A phenylalanine at the end of a helix offers its ring at one edge of this site on a universal stress protein from Burkholderiaceae. The site also includes an exposed strand and helical surfaces that mix nonpolar and charged residues.

Target sequence: MRSVLLAYDGSDSARLAATFAIEMTGRYNAHLHVLCVAAERDLGLEMDTQSLVDQEMTHCEDVLAGLDLGTIENATAGVAVGNAAEEIIRYAREYDIDHIVVGHRGHGLLDRWMIGSVARHVVAFAPCAVTVVRDPPPDEAGGSVNLVEAGK

Starting minibinder, 89 residues: MEEEVEMYLFKVEGEGRFLFIIPNPDEEDKEEDLQEAEDQKEMAEENPGYYLLFFPFNEDEEDLSEEEKEEVEEMVDEVFEKVEEILAQ

Here is the predicted structure of the unmutated complex.
């Protein structure tokens, strides 16, 4: 493993993903790539879409500036504009990423168990292995489940 | 078209949980994938949280027809539904 891509938006799940990606990078002595995607959004007709993109890019720059990479010496950080999942996959192909790390994204606490659409799309179409990192479930029930894979 | 997904649940002692998913396993790739999963399981034991390791569902998205892309997305959605059931327990 030579290159790790962290998709990072500063969310709580992304911070957990960053911790895992930093440890993975250190364990394999890899190069860490950090990508923040400034989402293109069509929030309304006749709106100043360039101003909205500029705000998203500034948010990404702030988020990346606040990320503590600890002892990682070989890191690259960048901002891309576009659809988050598509930009993550495109980056992974362009830079021959060996492993992608993403956070679980929900819609607040009510949706904590749901995997966000970005993670699903990245898992479906990424050219390499993907680790999705999420918070533990809110309850404390500890149990084991044997899940048997079933074909079609 | 026939699709297979193998899911391996590793109950991590302590506070971590690690789930390992191999879509469409190949005997040769499976051995290497299992070795990588063991390394990540060790990292998961050091850090609180839940970790879902997915090996690639396909390596060449550009070669897939629209029907094949839809089939991959459906398979991924089914896998995530099962994962969410496990994590909700």

All structures and binding effects here are computed, not measured, and may be mistaken.

The binder's third strand pairs with the target's backbone at Val130, Val132 and Arg134. Its first helix lies against target Phe20 and Met24, and its second against Arg120, Val123, Ala124 and Phe125. Each design makes swaps in the reference, the best binder so far, which is initially the starting sequence.

What comes of swapping glutamate 6 to methionine in the first strand and leucine 52 to methionine in the third? Predicted binding is about unchanged. Met52 keeps the leucine's backbone pairing and side-chain contact with target Val132, while Met6 only grazes the target's tail. Either nonpolar side chain seems to serve at position 52, and the reference stays.

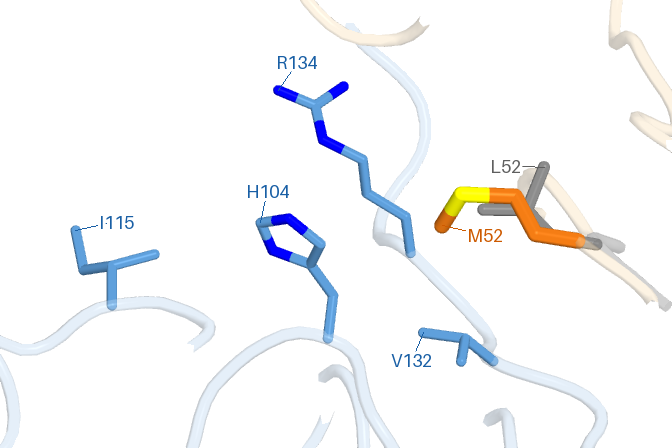
Leucine 52 to methionine near target Val132 and Arg134, with the old side chain gray, the new one orange and target residues blue. Here and below, any dashes link polar atoms that lie close in one sampled model; a bond that most other predictions lack is treated as absent in the text.

How does the binder fare with tyrosine 51 to leucine in the third strand and phenylalanine 80 to aspartate in the second helix? It takes a predicted loss. Leu51 still meets target Phe20 and Val133, and adds Thr131. Asp80 hydrogen-bonds to target His104 and the Ile115 backbone, but gives up the ring's contacts with Arg120 and Val123. Putting a charge on this largely nonpolar patch may be the cost, though neither swap is tested alone.

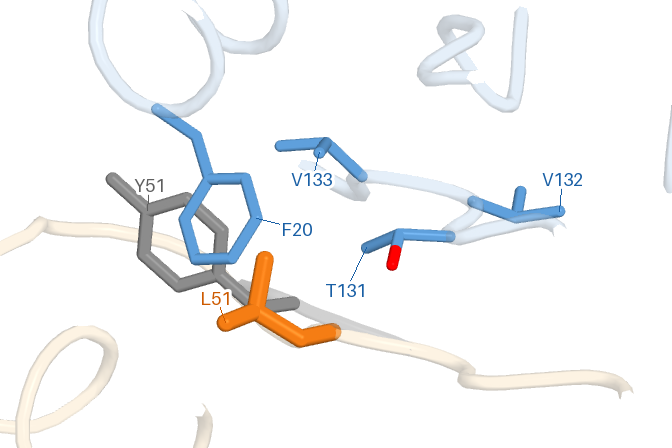
Tyrosine 51 to leucine beside target Phe20, Thr131 and Val133.

What if the first helix takes glutamate 42 to arginine and glutamate 46 to valine? The prediction hardly moves, and neither swap is kept. Position 42 loses its salt bridge to target Arg27, while position 46 only brushes target Glu23 before and after. That salt bridge appears dispensable, as charge pairs exposed to water often are.

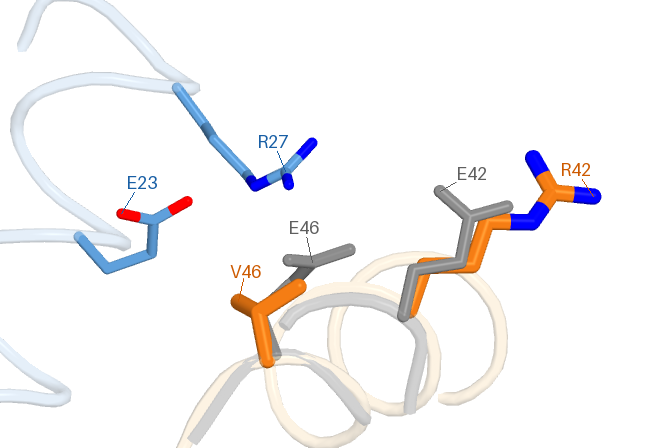
Glutamate 42 to arginine and glutamate 46 to valine, with target Glu23 and Arg27.

What is the effect of lysine 11 to glutamate in the first strand, with phenylalanine 57 to methionine in the loop after the third? There is no clear predicted gain or loss. Glu11 makes only glancing contact with target Val145, and Met57 rests on target Val123 as the ring does in the reference. A flexible nonpolar chain can apparently stand in here.

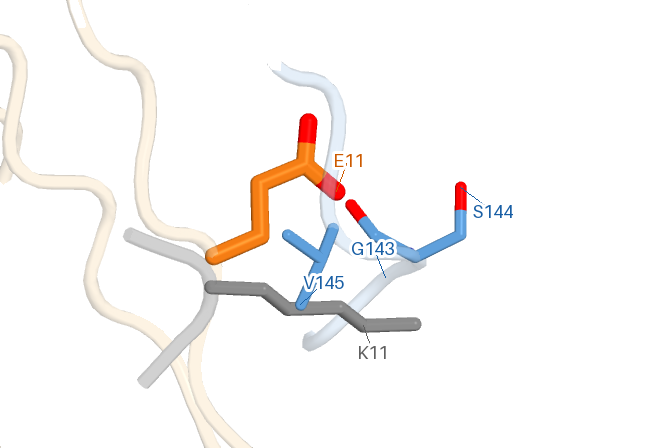
Lysine 11 to glutamate near target Gly143, Ser144 and Val145.

Where do methionine 43 to lysine in the first helix and tyrosine 51 to alanine in the third strand lead? They lead to a predicted loss. Lys43 leaves target Phe20 and Met24, lying against Arg27 and Tyr28, while Ala51 still touches target Phe20 but no longer reaches Val133. Binder Gln40 loses its contacts too. Together the swaps probably leave this hydrophobic patch poorly covered.

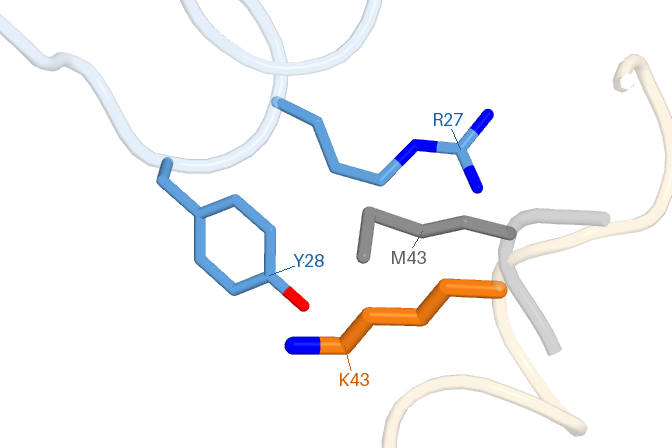
Methionine 43 to lysine by target Arg27 and Tyr28, with the old binder superimposed on the new pose.

What follows from phenylalanine 54 to histidine in the third strand and phenylalanine 57 to leucine in the loop? A predicted loss follows. His54 preserves the backbone pairing with target Val130 and the contact with Val123, but not the one with Val132. Leu57 comes away from target Val123. A more polar ring among valines, thinner packing from the loop, or both could be responsible.

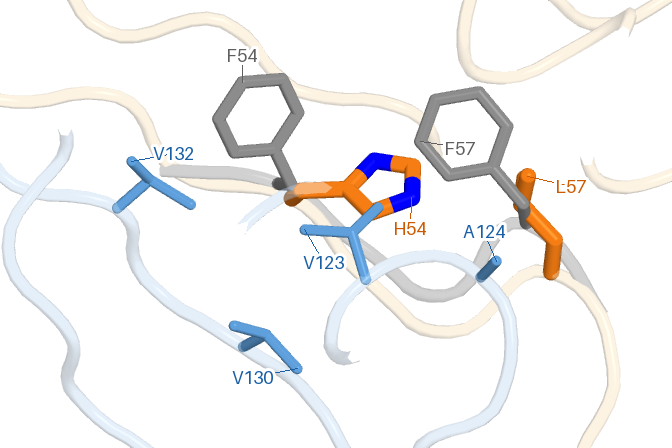
Phenylalanine 54 to histidine and phenylalanine 57 to leucine, with target Val123, Val130 and Val132.

How does a design with leucine 53 to proline in the third strand and glutamate 61 to alanine in the following loop compare? It shows a predicted loss. Position 53 has little target contact either way, but proline lacks a backbone amide hydrogen and may strain the pairing strand. Ala61 stays on target Phe125 and forfeits the salt bridge to Arg93, which binder Glu62 takes over, so the contacts alone explain little.

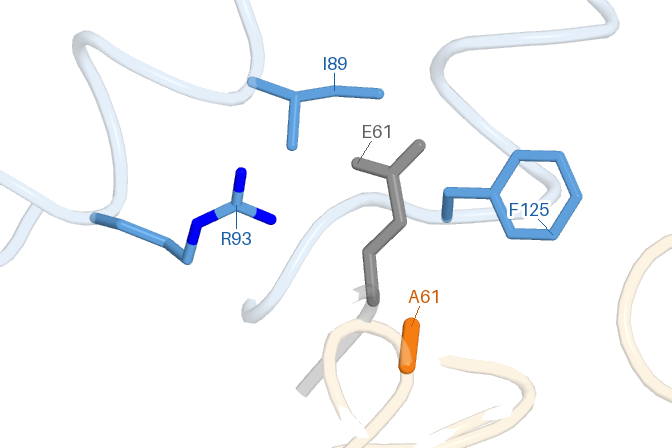
Glutamate 61 to alanine near target Ile89, Arg93 and Phe125.

What about glutamate 36 to valine in the first helix and leucine 64 to valine in the loop before the second? The design is predicted to be level with the reference, which stays. Val36 cannot make the glutamate's hydrogen bond to target His99, and Val64 gives up a faint touch on target Phe125. New packing elsewhere, on target Tyr28 and Glu23, may compensate.

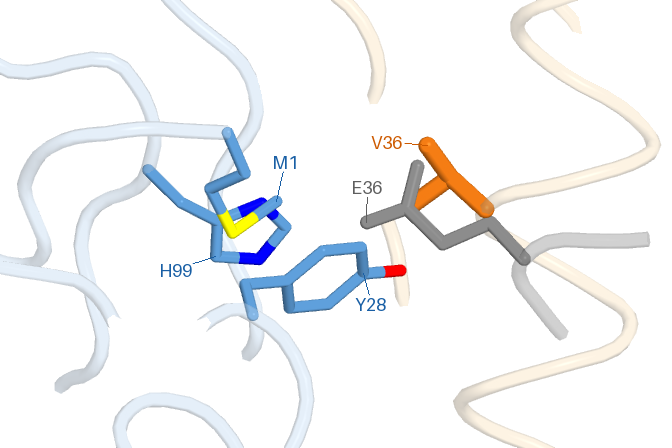
Glutamate 36 to valine beside target Met1, Tyr28 and His99.

What happens with glutamate 36 to tyrosine, plus phenylalanine 55 to leucine just past the third strand? The pair brings a predicted gain, and this design becomes the reference. Tyr36 retains a hydrogen bond to target His99 and also lays its ring against His99 and Met1. Leu55 has less contact with target Ala129 than the phenylalanine it replaces. Tyrosine's blend of polar and nonpolar contact is the likelier cause, although the swaps are not separated.

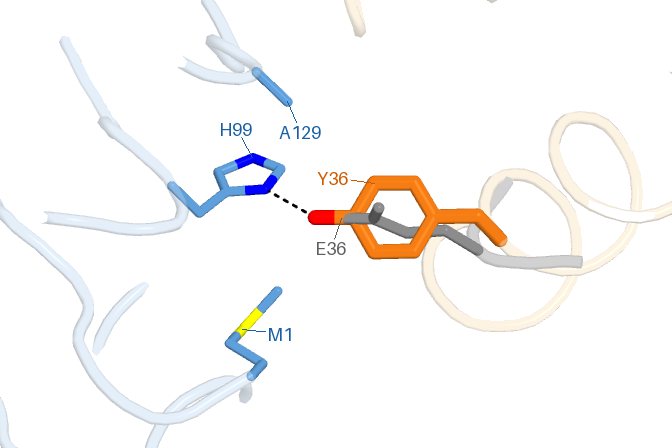
Glutamate 36 to tyrosine with target Met1, His99 and Ala129.

How do proline 56 to isoleucine in the loop and glutamate 84 to alanine in the second helix turn out? The predicted loss is large. Pro56 sits on target Cys128, whereas Ile56 meets Val123 instead. Ala84 loses the salt bridge to target Arg134 and merely skims Trp113. The proline may shape the loop and the glutamate may anchor the helix, but their shares are unknown.

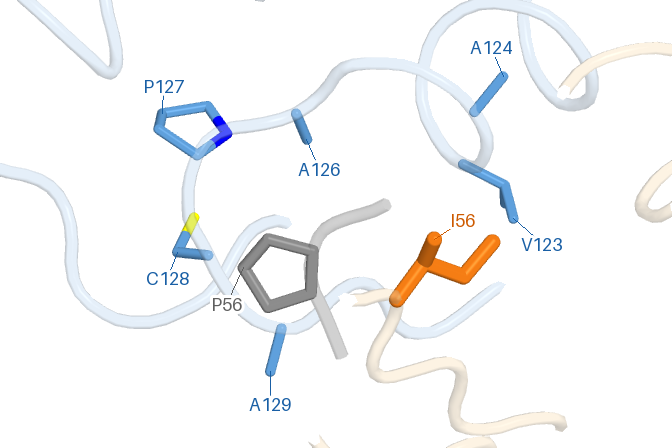
Proline 56 to isoleucine near target Val123, Pro127 and Cys128.

What do methionine 43 to phenylalanine and alanine 44 to proline, neighbours in the first helix, do? They produce a predicted loss. Met43 spans target Phe20, Glu23, Met24 and Arg27, but Phe43 finds no lasting contact. Pro44 does settle against target Phe20 and Glu23, yet binder Tyr36 loses its packing on target Met1 and His99. A bulky ring next to a helix-breaking residue plausibly disturbs how the helix sits.

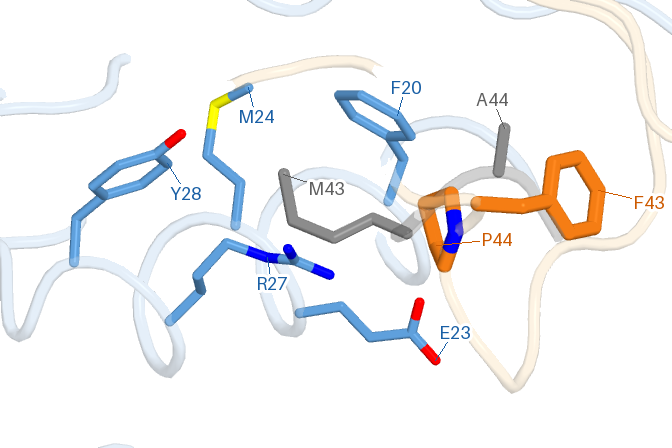
Methionine 43 to phenylalanine and alanine 44 to proline, with target Phe20, Glu23, Met24 and Arg27.

What results from glycine 49 to arginine and tyrosine 50 to glutamine, where a loop enters the third strand? The result is a predicted gain, and both swaps join the reference. Arg49 reaches target Leu16, where glycine has no side chain to offer. Gln50 keeps the backbone pairing with target Arg134, trading the tyrosine's contacts on Pro136 and Pro137 for packing and further hydrogen bonding with Arg134. Either swap may help secure this end of the strand.

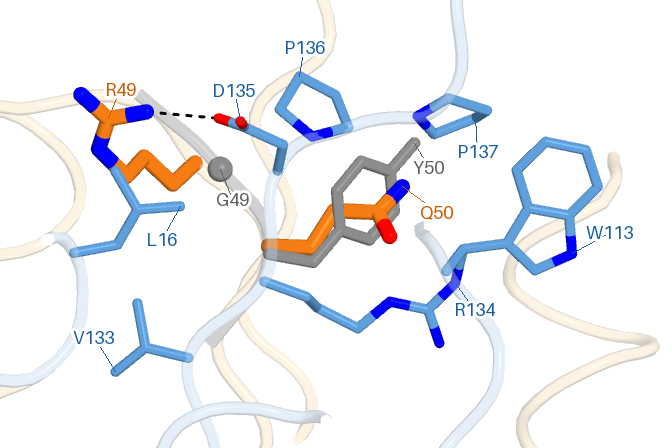
Glycine 49 to arginine and tyrosine 50 to glutamine near target Leu16, Arg134 and Pro136.

How does the binder respond to asparagine 47 to leucine in that loop and phenylalanine 54 to aspartate? It suffers a large predicted loss. No reliable bound arrangement emerges, so the new contacts cannot be described. In the reference, Asn47 is peripheral, while Phe54 lies against target Val123 and Val132. Burying a carboxylate there would probably be costly.

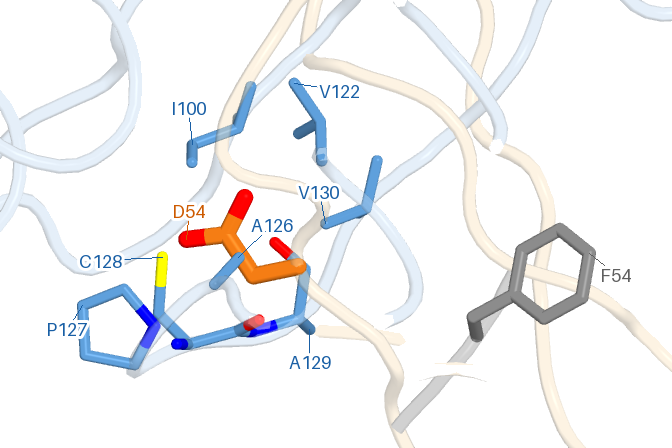
Phenylalanine 54 to aspartate, overlaid on the earlier design's pose, near target Val122, Cys128 and Val130.

And phenylalanine 54 to leucine, with asparagine 58 to glycine in the loop beyond it? This too is a large predicted loss. Leu54 touches target Val130 but loses the backbone pairing with it, along with the packing on Val123 and Val132. Gly58 drops a hydrogen bond to the backbone of target Ala124, and binder Gln40 and Gln50 also lose contacts. Earlier designs shed the Ala124 bond without a predicted loss, so disturbed strand pairing or a floppier loop seems more likely to matter.

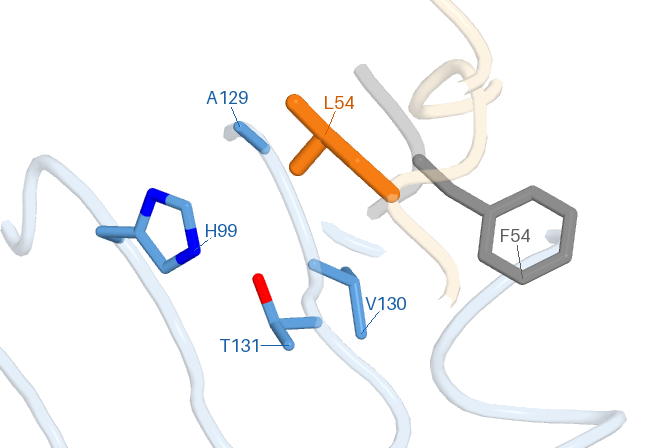
Phenylalanine 54 to leucine by target Ala129, Val130 and Thr131, with the old binder superimposed on the new pose.

What is the outcome of arginine 49 to valine together with phenylalanine 54 to tyrosine? The prediction is a large loss. Val49 holds target Leu16 and adds Val133. Tyr54 keeps target Val123 and the Val130 pairing but leaves Val132, while binder Gln40 and Phe57 lose contacts. The added hydroxyl may fit badly among the valines, though these changes do not fully explain so large an effect.

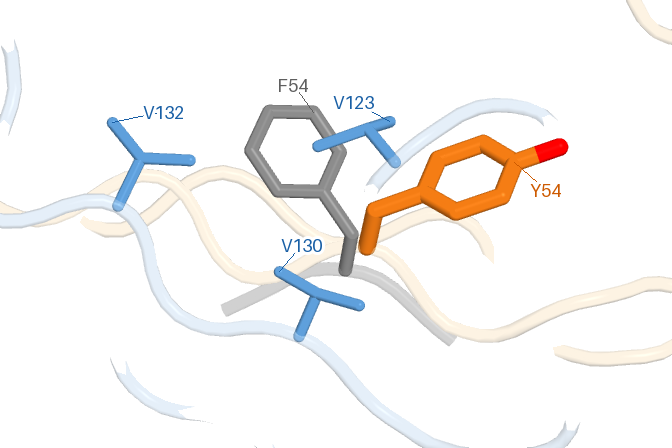
Phenylalanine 54 to tyrosine with target Val123, Val130 and Val132.

Where does a design land with aspartate 39 to glutamine in the first helix and phenylalanine 54 to isoleucine? Predicted binding holds roughly steady, and the reference is retained. Gln39 keeps the hydrogen bond to target Tyr28 and adds packing on it. Ile54 maintains target Val123 and the Val130 pairing without touching Val132, so losing that contact need not be harmful. Isoleucine's nonpolar, strand-favoring shape may suffice, or new contacts, including a salt bridge from binder Glu46 to target Arg27, may offset a cost.

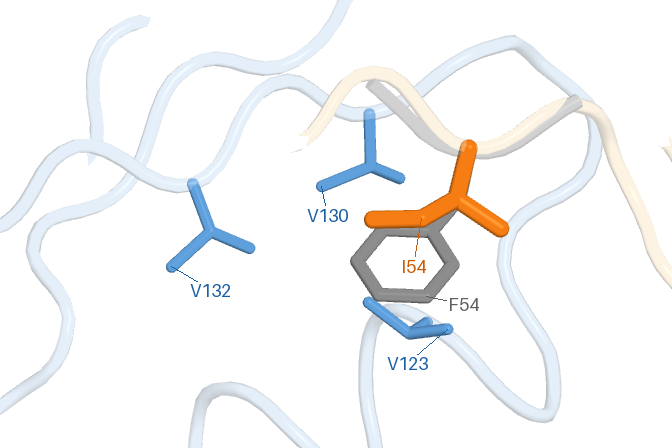
Phenylalanine 54 to isoleucine with target Val123, Val130 and Val132.

What comes of glutamate 59 to tyrosine in the loop and glutamate 73 to leucine in the second helix? A predicted gain makes this design the reference. Glu59 has no steady partner, whereas Tyr59 lies against target Phe125. Leu73 keeps the glutamate's contact with that ring and extends to target Arg120, and binder Glu61 gains a hydrogen bond to target His121. Replacing acids with aromatic and aliphatic surface probably shelters Phe125 better, though neither swap can be credited alone.

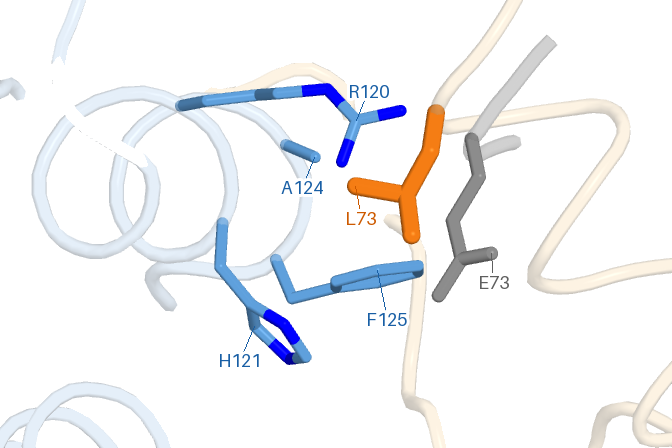
Glutamate 73 to leucine near target Arg120, His121, Ala124 and Phe125.

This design is the best overall, with a large predicted gain over the start and a confidently modelled interface. It carries Tyr36, Arg49, Gln50, Leu55, Tyr59 and Leu73.

Final sequence: MEEEVEMYLFKVEGEGRFLFIIPNPDEEDKEEDLQYAEDQKEMAEENPRQYLLFLPFNYDEEDLSEEEKEEVLEMVDEVFEKVEEILAQ

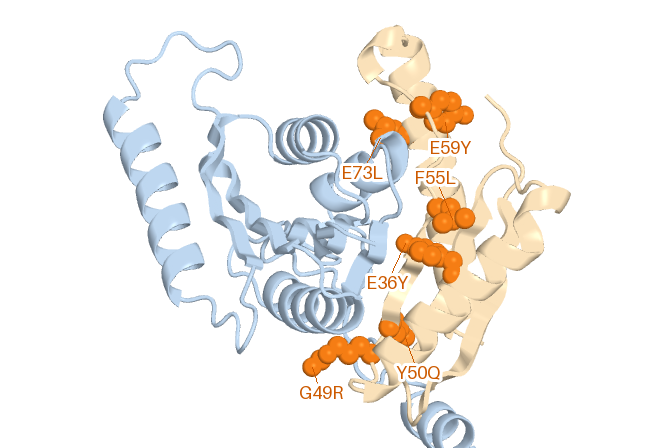
The whole final complex, with the target pale blue, the binder pale orange and side chains that differ from the start as orange spheres.

The predictions favor a binder whose positions 50, 52 and 54 pair with the backbone of target Arg134, Val132 and Val130. Leucine or methionine serves at 52. Phenylalanine is the safest choice at 54, with isoleucine tolerated in one design, while histidine, aspartate, leucine and tyrosine each accompany a predicted loss.

Around that strand, they favor nonpolar cover: binder Met43 and Tyr51 over target Phe20, binder Pro56 on target Cys128, and binder Phe80 with phenylalanine or methionine at 57 over target Val123. Binder Asp77 and Glu84 supply acids for target Arg120 and Arg134. The predicted gains come at the rim, in designs with tyrosine at 36 against target His99, arginine and glutamine at 49 and 50 by target Leu16 and Arg134, and tyrosine and leucine at 59 and 73 around target Phe125.

They disfavor charges at binder positions 43, 54 and 80, new prolines within the pairing strand or first helix, and trimming positions 51, 61 or 84 to alanine. Because every swap comes with a partner, each of these preferences remains an inference.